# Shaping a minibinder against a head-to-tail stopper

The target is a head-to-tail stopper protein from Micrococcales, or possibly one domain of it.

Target sequence: MGSMRHRGGETVTLHPLIDGAEDAHGNPIEEWGPDVERKKCAIEPRVHEVDTELGRSAVIYGFNVYDTFDSPVAEKDEMTVRGVRCKVDGEIARWLNPFTGQPKGSVITLKRVDG

The site spans the target's strands around E44, P45, V47, Y61 and Y66, and extends to W95 and the loop from N97 to T100. The binder is a helical protein of 94 residues.

Starting binder: GEEEIEAFKERMRERLPGLSPRIVAFFLDDLGDLDREKRIVFLKMARERIRELMRKYERMLRRIKDEEARRMLEELIEMSREILELIEEALRAQ

The predicted pose of the binder on its target:
């Protein structure tokens, strides 16, 4: 196939948060909308060592998901990647072609949900 | 000119150290936006960045015992190896 395995190739699932949802009494509640598939995303494993306050190393696991510049994923959403439920870890980065400055894509940094 | 190339090198020195293997690979898709001299400069610098990343992942693999983390590191190493091959192929084509 082409020279680049980086054109995507994996489908991931977006779990959109329904902001502003209310119960029967008008109280705000947290509700998840229907799953949305994001096709042909490039996936990069994310392994990060951190030192704890007690001097022990801990490992953080997750993924970087590469989507289109106008990806609908928001920081409050969650995603499932390779069967693993994850939450967005930080801000979604909109990145540009480093040579021309034109829009290139989005980087969605994900951390596994522990429970 | 020479000033233009040096300015380009300085921009790449600023941008490359923070890049993951996948982002380096995405920059390879954009080589057509560069003239030949800049392509060669970028490719040589990207090659060194990927080598640095592979060394980092290999060191982590020797220390980390968690089986899932080890599988992820092996994937990153393999991904990096594939990207390095693409860089070498691109250099030969210049």

All structures and outcomes here are computed predictions, and no binding was measured. Each candidate carries mutations in the binder and is compared with the parent, the best design so far, which it replaces only by coming out ahead.

## Candidate 1

What follows from F26→L in helix 2, with E75→D and L76→Y in helix 4?

Result: Predicted affinity decreases. L26 gives up the ring's packing on target H6, A42 and Y66, and the shorter D75 loses the salt bridge to target R82. Y76 adds a hydrogen bond to target E44, but the binder shifts and loses contacts elsewhere.

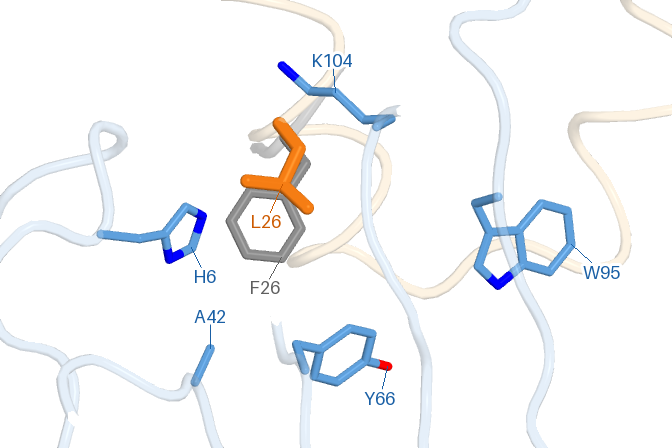
F26→L near target H6, A42 and Y66, with the old side chain gray, the new one orange and target residues blue. Throughout, dashed lines are the polar contacts of just the one model drawn; the text goes by what most predictions agree on, which may be fewer bonds.

## Candidate 2

How do the loop mutations L34→Y and I64→K fare alongside E82→Q?

Result: The candidate comes out behind in the prediction. Y34 still touches target F99, but binder D30 and D33 no longer do. Position 64 trades packing on target E49 for packing and a hydrogen bond with Y61. Position 82 has no lasting contact either way.

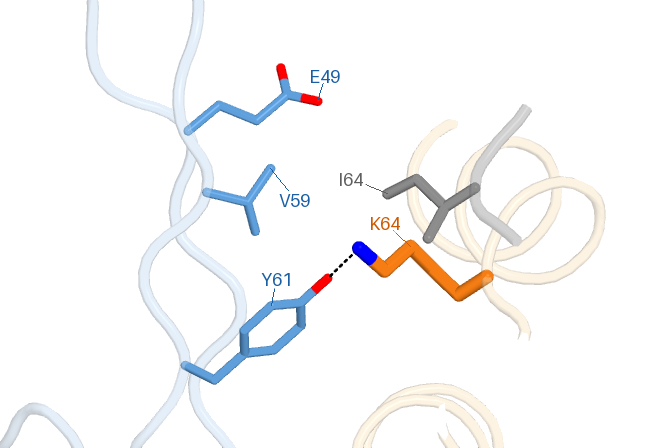
I64→K near target E49, V59 and Y61.

## Candidate 3

What happens with D29→E, M60→E and M72→I, in helices 2, 3 and 4?

Result: Predicted affinity decreases sharply. E29 gains a salt bridge to target K104, but E60 brings a negative charge close to target E49. The branched I72 loses methionine's contacts with target Y61 and F63. Repulsion and poorer packing may both contribute.

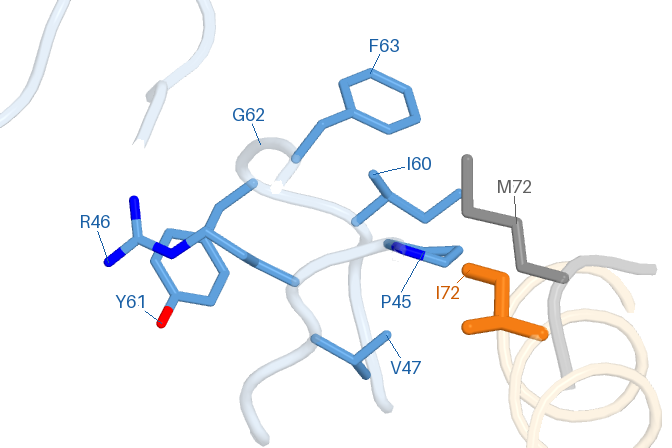
M72→I near target P45, V47, Y61 and F63.

## Candidate 4

How does helix 4 respond to L73→V, E75→K and L76→I?

Result: The design falls far behind in the prediction, with no reliable placement on the target. In the parent, the leucines rest on target V47 and P45, and E75 pairs with target R82. Reversing that charge while reshaping both leucines plausibly disrupts the patch.

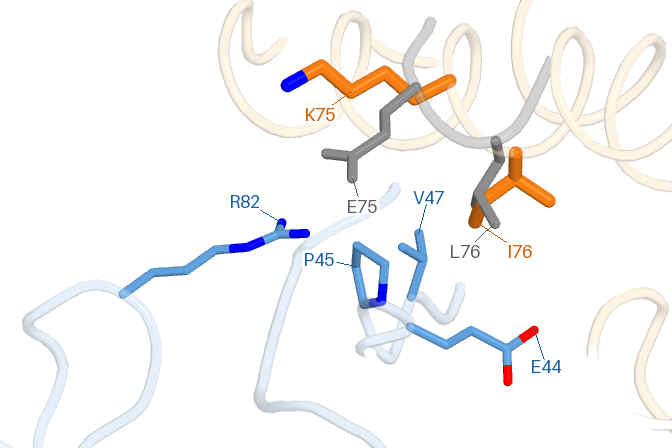
L76→I and E75→K near target P45, V47 and R82.

## Candidate 5

What do I23→G and A25→F in helix 2 do together with L76→Y?

Result: Predicted affinity decreases. Glycine removes the side chain that lay against target Y66 and W95, and may loosen the helix. F25 gains packing on target H6. Y76 again hydrogen-bonds to target E44, and again the binder shifts, breaking its E68 salt bridge to target R112.

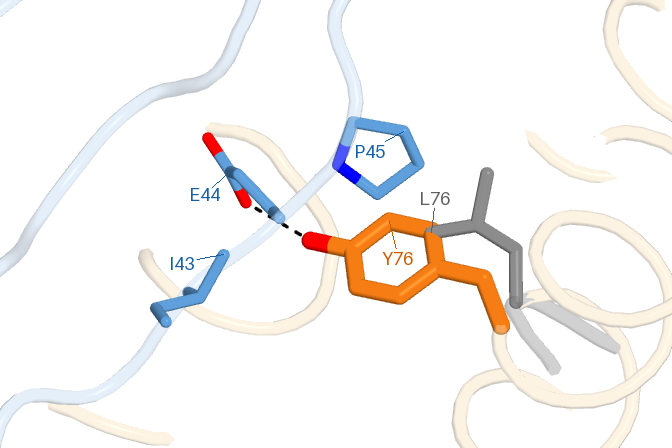
L76→Y near target E44 and P45.

## Candidate 6

Where do D29→N, I64→E and E68→I leave the design?

Result: It comes out behind in the prediction. N29 only grazes the target. E64 exchanges packing on target E49 for a hydrogen bond to Y61, while the uncharged I68, in helix 4, cannot keep the salt bridge to target R112.

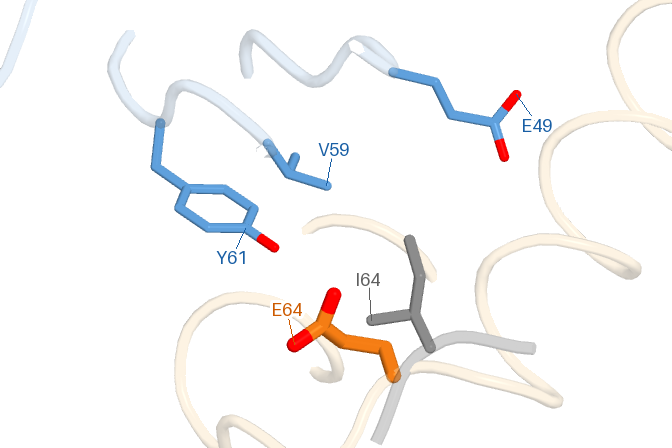
I64→E near target E49, V59 and Y61.

## Candidate 7

What is the effect of F42→Y in helix 3, with E75→D and L86→H?

Result: Predicted affinity decreases. Y42 stays against target F99, though binder M12 loses that contact, and H86 reaches target M4. D75 again fails to pair with target R82, suggesting that aspartate is too short.

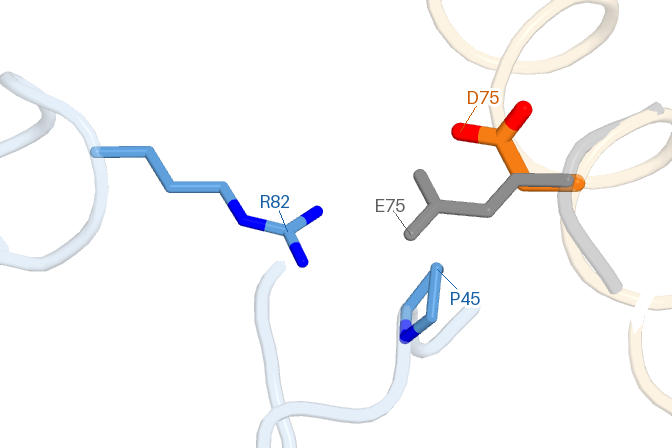
E75→D near target P45 and R82.

## Candidate 8

How does F26→V perform with D66→Y in a loop and A69→Y in helix 4?

Result: The prediction puts it behind. The small V26 touches target K104 in place of H6, A42 and Y66. Binder Y69 gains packing on target Y61, whereas the tyrosine at binder position 66 finds no stable partner.

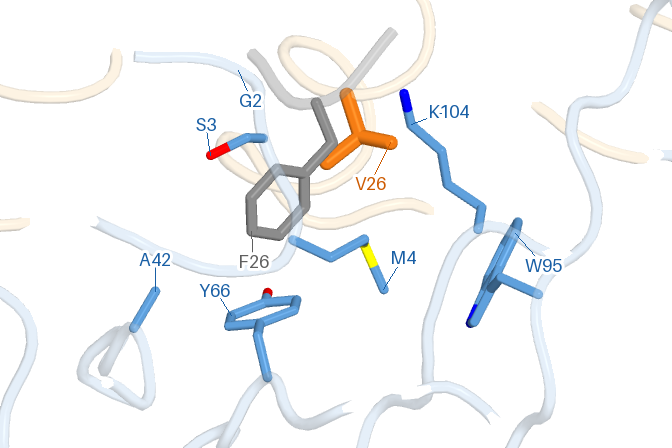
F26→V near target A42, Y66 and K104.

## Candidate 9

What does L76→D do on its own?

Result: Predicted affinity decreases steeply, and the model cannot dock the binder with confidence. Leucine covers target P45 in the parent. Aspartate probably removes this nonpolar contact while placing a negative charge beside target E44.

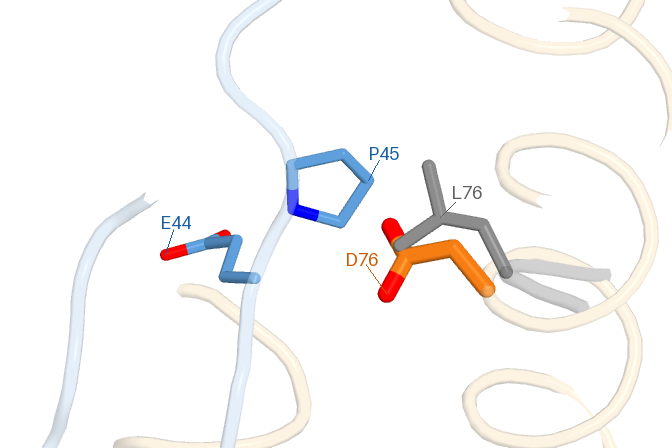
L76→D near target E44 and P45.

## Candidate 10

What comes of F42→R, A69→M and E75→P?

Result: This candidate lands far behind in the prediction, without a dependable binding position. Arginine replaces a ring that touched target F99, and methionine adds bulk near target V47 and Y61. Proline removes the partner of target R82 and may kink helix 4. Their separate effects are unknown.

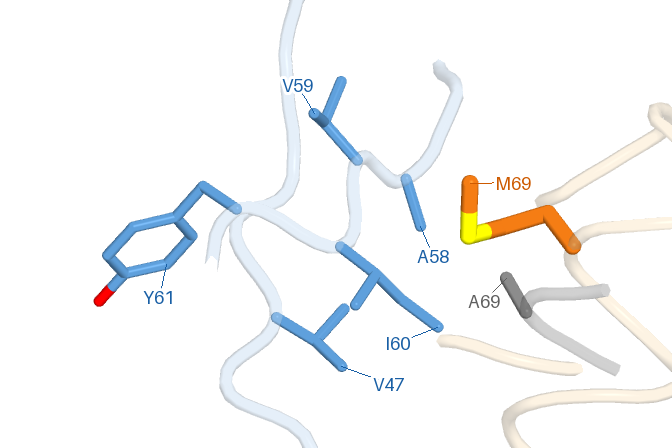
A69→M near target V47, V59 and Y61.

## Candidate 11

How do F26→M, L34→I and M60→Y compare with the parent?

Result: They come out behind in the prediction. M26 leaves the patch around target Y66 for K104. I34 keeps target F99, and Y60 reaches target V47 as well as E49. However, the binder shifts, and its R22 loses the backbone hydrogen bond with target E44.

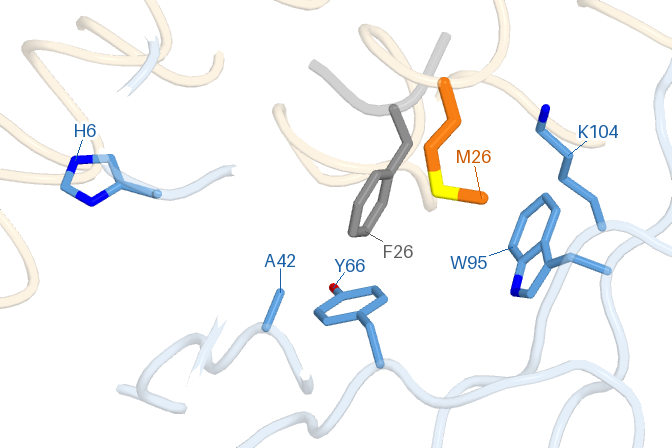
F26→M near target A42, Y66 and K104.

## Candidate 12

What changes with R22→Q and L28→Y in helix 2, plus L34→Q?

Result: Predicted affinity is essentially unchanged, so the parent stays. Q22 loses target H6 but keeps A42, Y66 and the backbone hydrogen bond with E44. Y28 reaches target M4, and Q34 retains F99. Gains may offset binder D33's lost hold on the target loop.

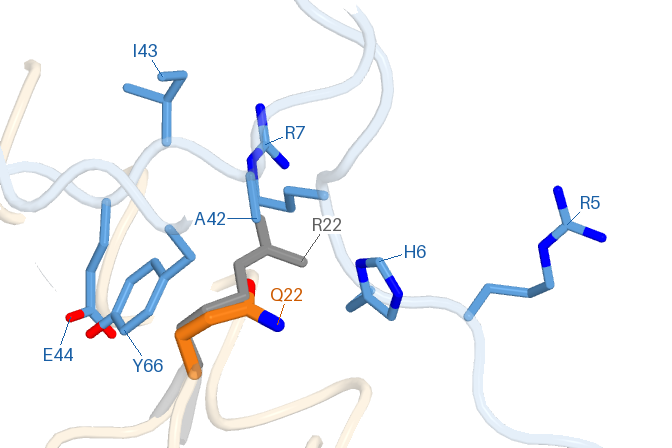
R22→Q near target H6, A42, E44 and Y66.

## Candidate 13

How does helix 2 take F26→Q, F27→R and D33→Y?

Result: Predicted affinity decreases greatly, and no trustworthy complex forms. The parent's phenylalanines cover target Y66, W95 and P98, while D33 hydrogen-bonds to target N97. A charged arginine may suit that nonpolar surface poorly, but no mutation is isolated.

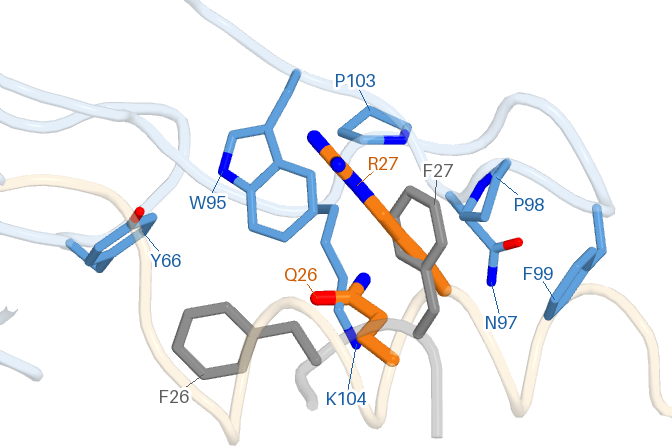
F26→Q and F27→R near target Y66, W95 and P98, with the variant laid onto the parent's pose.

## Candidate 14

What does F27→W do on its own?

Result: It comes out ahead in the prediction and becomes the parent. Tryptophan touches the same target residues as phenylalanine, W95 and P98, so new partners do not explain the gain. Its broader ring may cover them more fully.

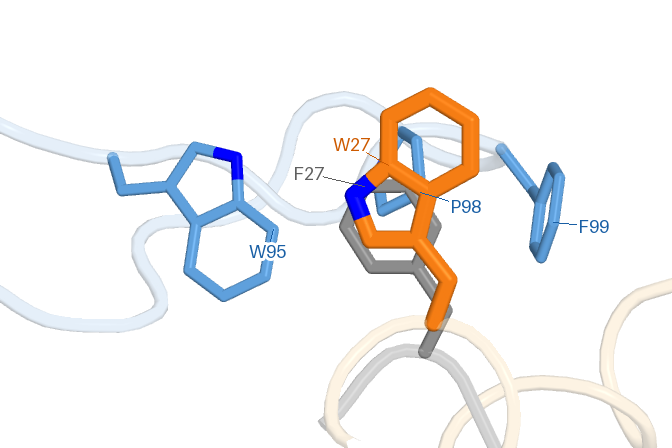
F27→W near target W95, P98 and F99.

## Candidate 15

What follows from R22→Y, F26→Q and D30→L, all in helix 2?

Result: Predicted affinity increases, and all three mutations carry forward. In this parent, R22 sits near the like-charged target R7. Y22 removes that likely repulsion while keeping target A42, E44 and Y66. L30 gives up the salt bridge to target K104 but offers a nonpolar side chain to F99. Q26 loses target Y66 and keeps W95, so a ring at 26 is dispensable in this setting.

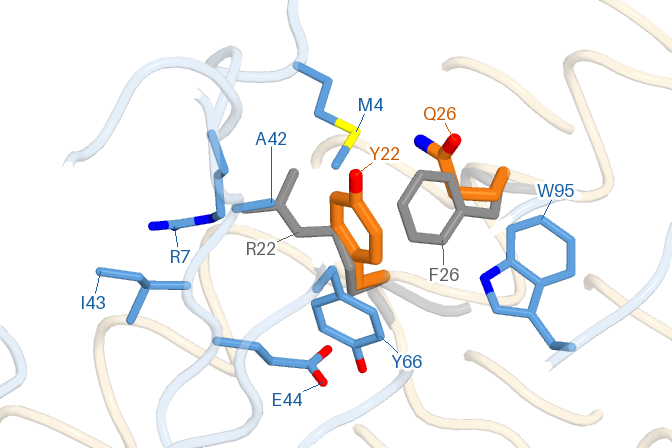
R22→Y and F26→Q near target R7, E44, Y66 and W95.

## Candidate 16

How does the loop mutation S20→T fare with I23→Q and A25→F?

Result: The candidate comes out ahead in the prediction and becomes the parent. T20 keeps serine's hydrogen bonds to target E44 and Y66 and adds packing on E44, plausibly through its methyl group. Q23 loses target W95 but gains a hydrogen bond to Y66. F25, like alanine, rests on target M4. The gain belongs to the set.

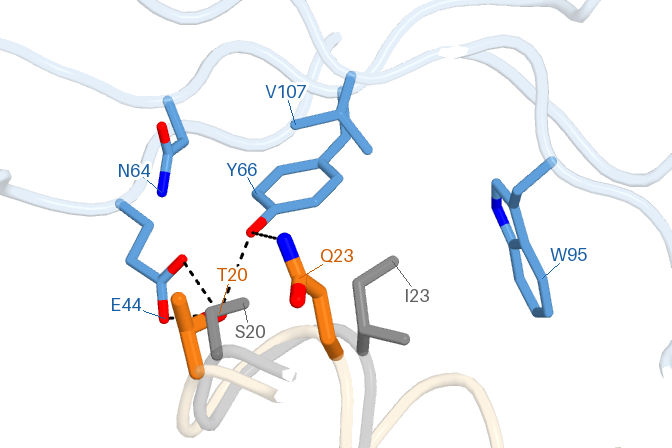
S20→T and I23→Q near target E44, Y66 and W95.

## What this target wants

The best design is candidate 16, far ahead of the start in predicted affinity and with a confidently modelled interface. It carries S20→T, R22→Y, I23→Q, A25→F, F26→Q, F27→W and D30→L.

Final binder: GEEEIEAFKERMRERLPGLTPYQVFQWLDLLGDLDREKRIVFLKMARERIRELMRKYERMLRRIKDEEARRMLEELIEMSREILELIEEALRAQ

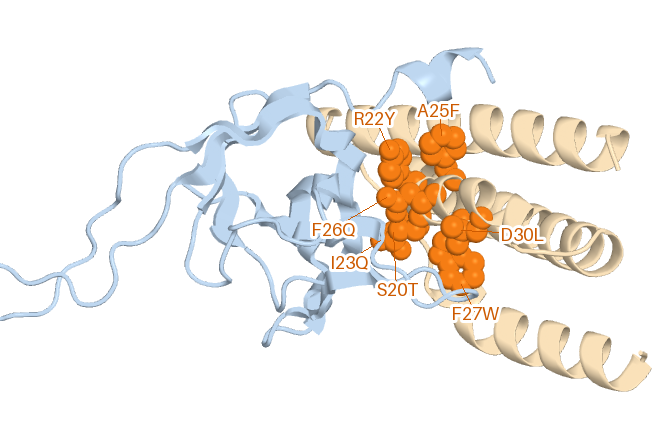
The final complex, with the target pale blue, the binder pale orange and the mutated side chains as orange spheres.

Around target W95, P98 and F99, the predictions favor nonpolar cover: a large aromatic at binder position 27, supported by F8, M12, L30 and L34. Around target E44 and Y66, they favor hydrogen bonds combined with packing, from binder T20, Y22 and Q23.

On helix 4, they favor keeping M72, L73 and L76 against the target's P45 and V47 patch, with glutamates at 68 and 75 to reach target R112 and R82.

The predictions disfavor aspartate at 76 and, less certainly, an acid at 60, removing or shortening the acid at 75, and tyrosine at 76 when the binder shifts with it. Only L76→D and F27→W are tested alone, so the other preferences are inferred from combinations.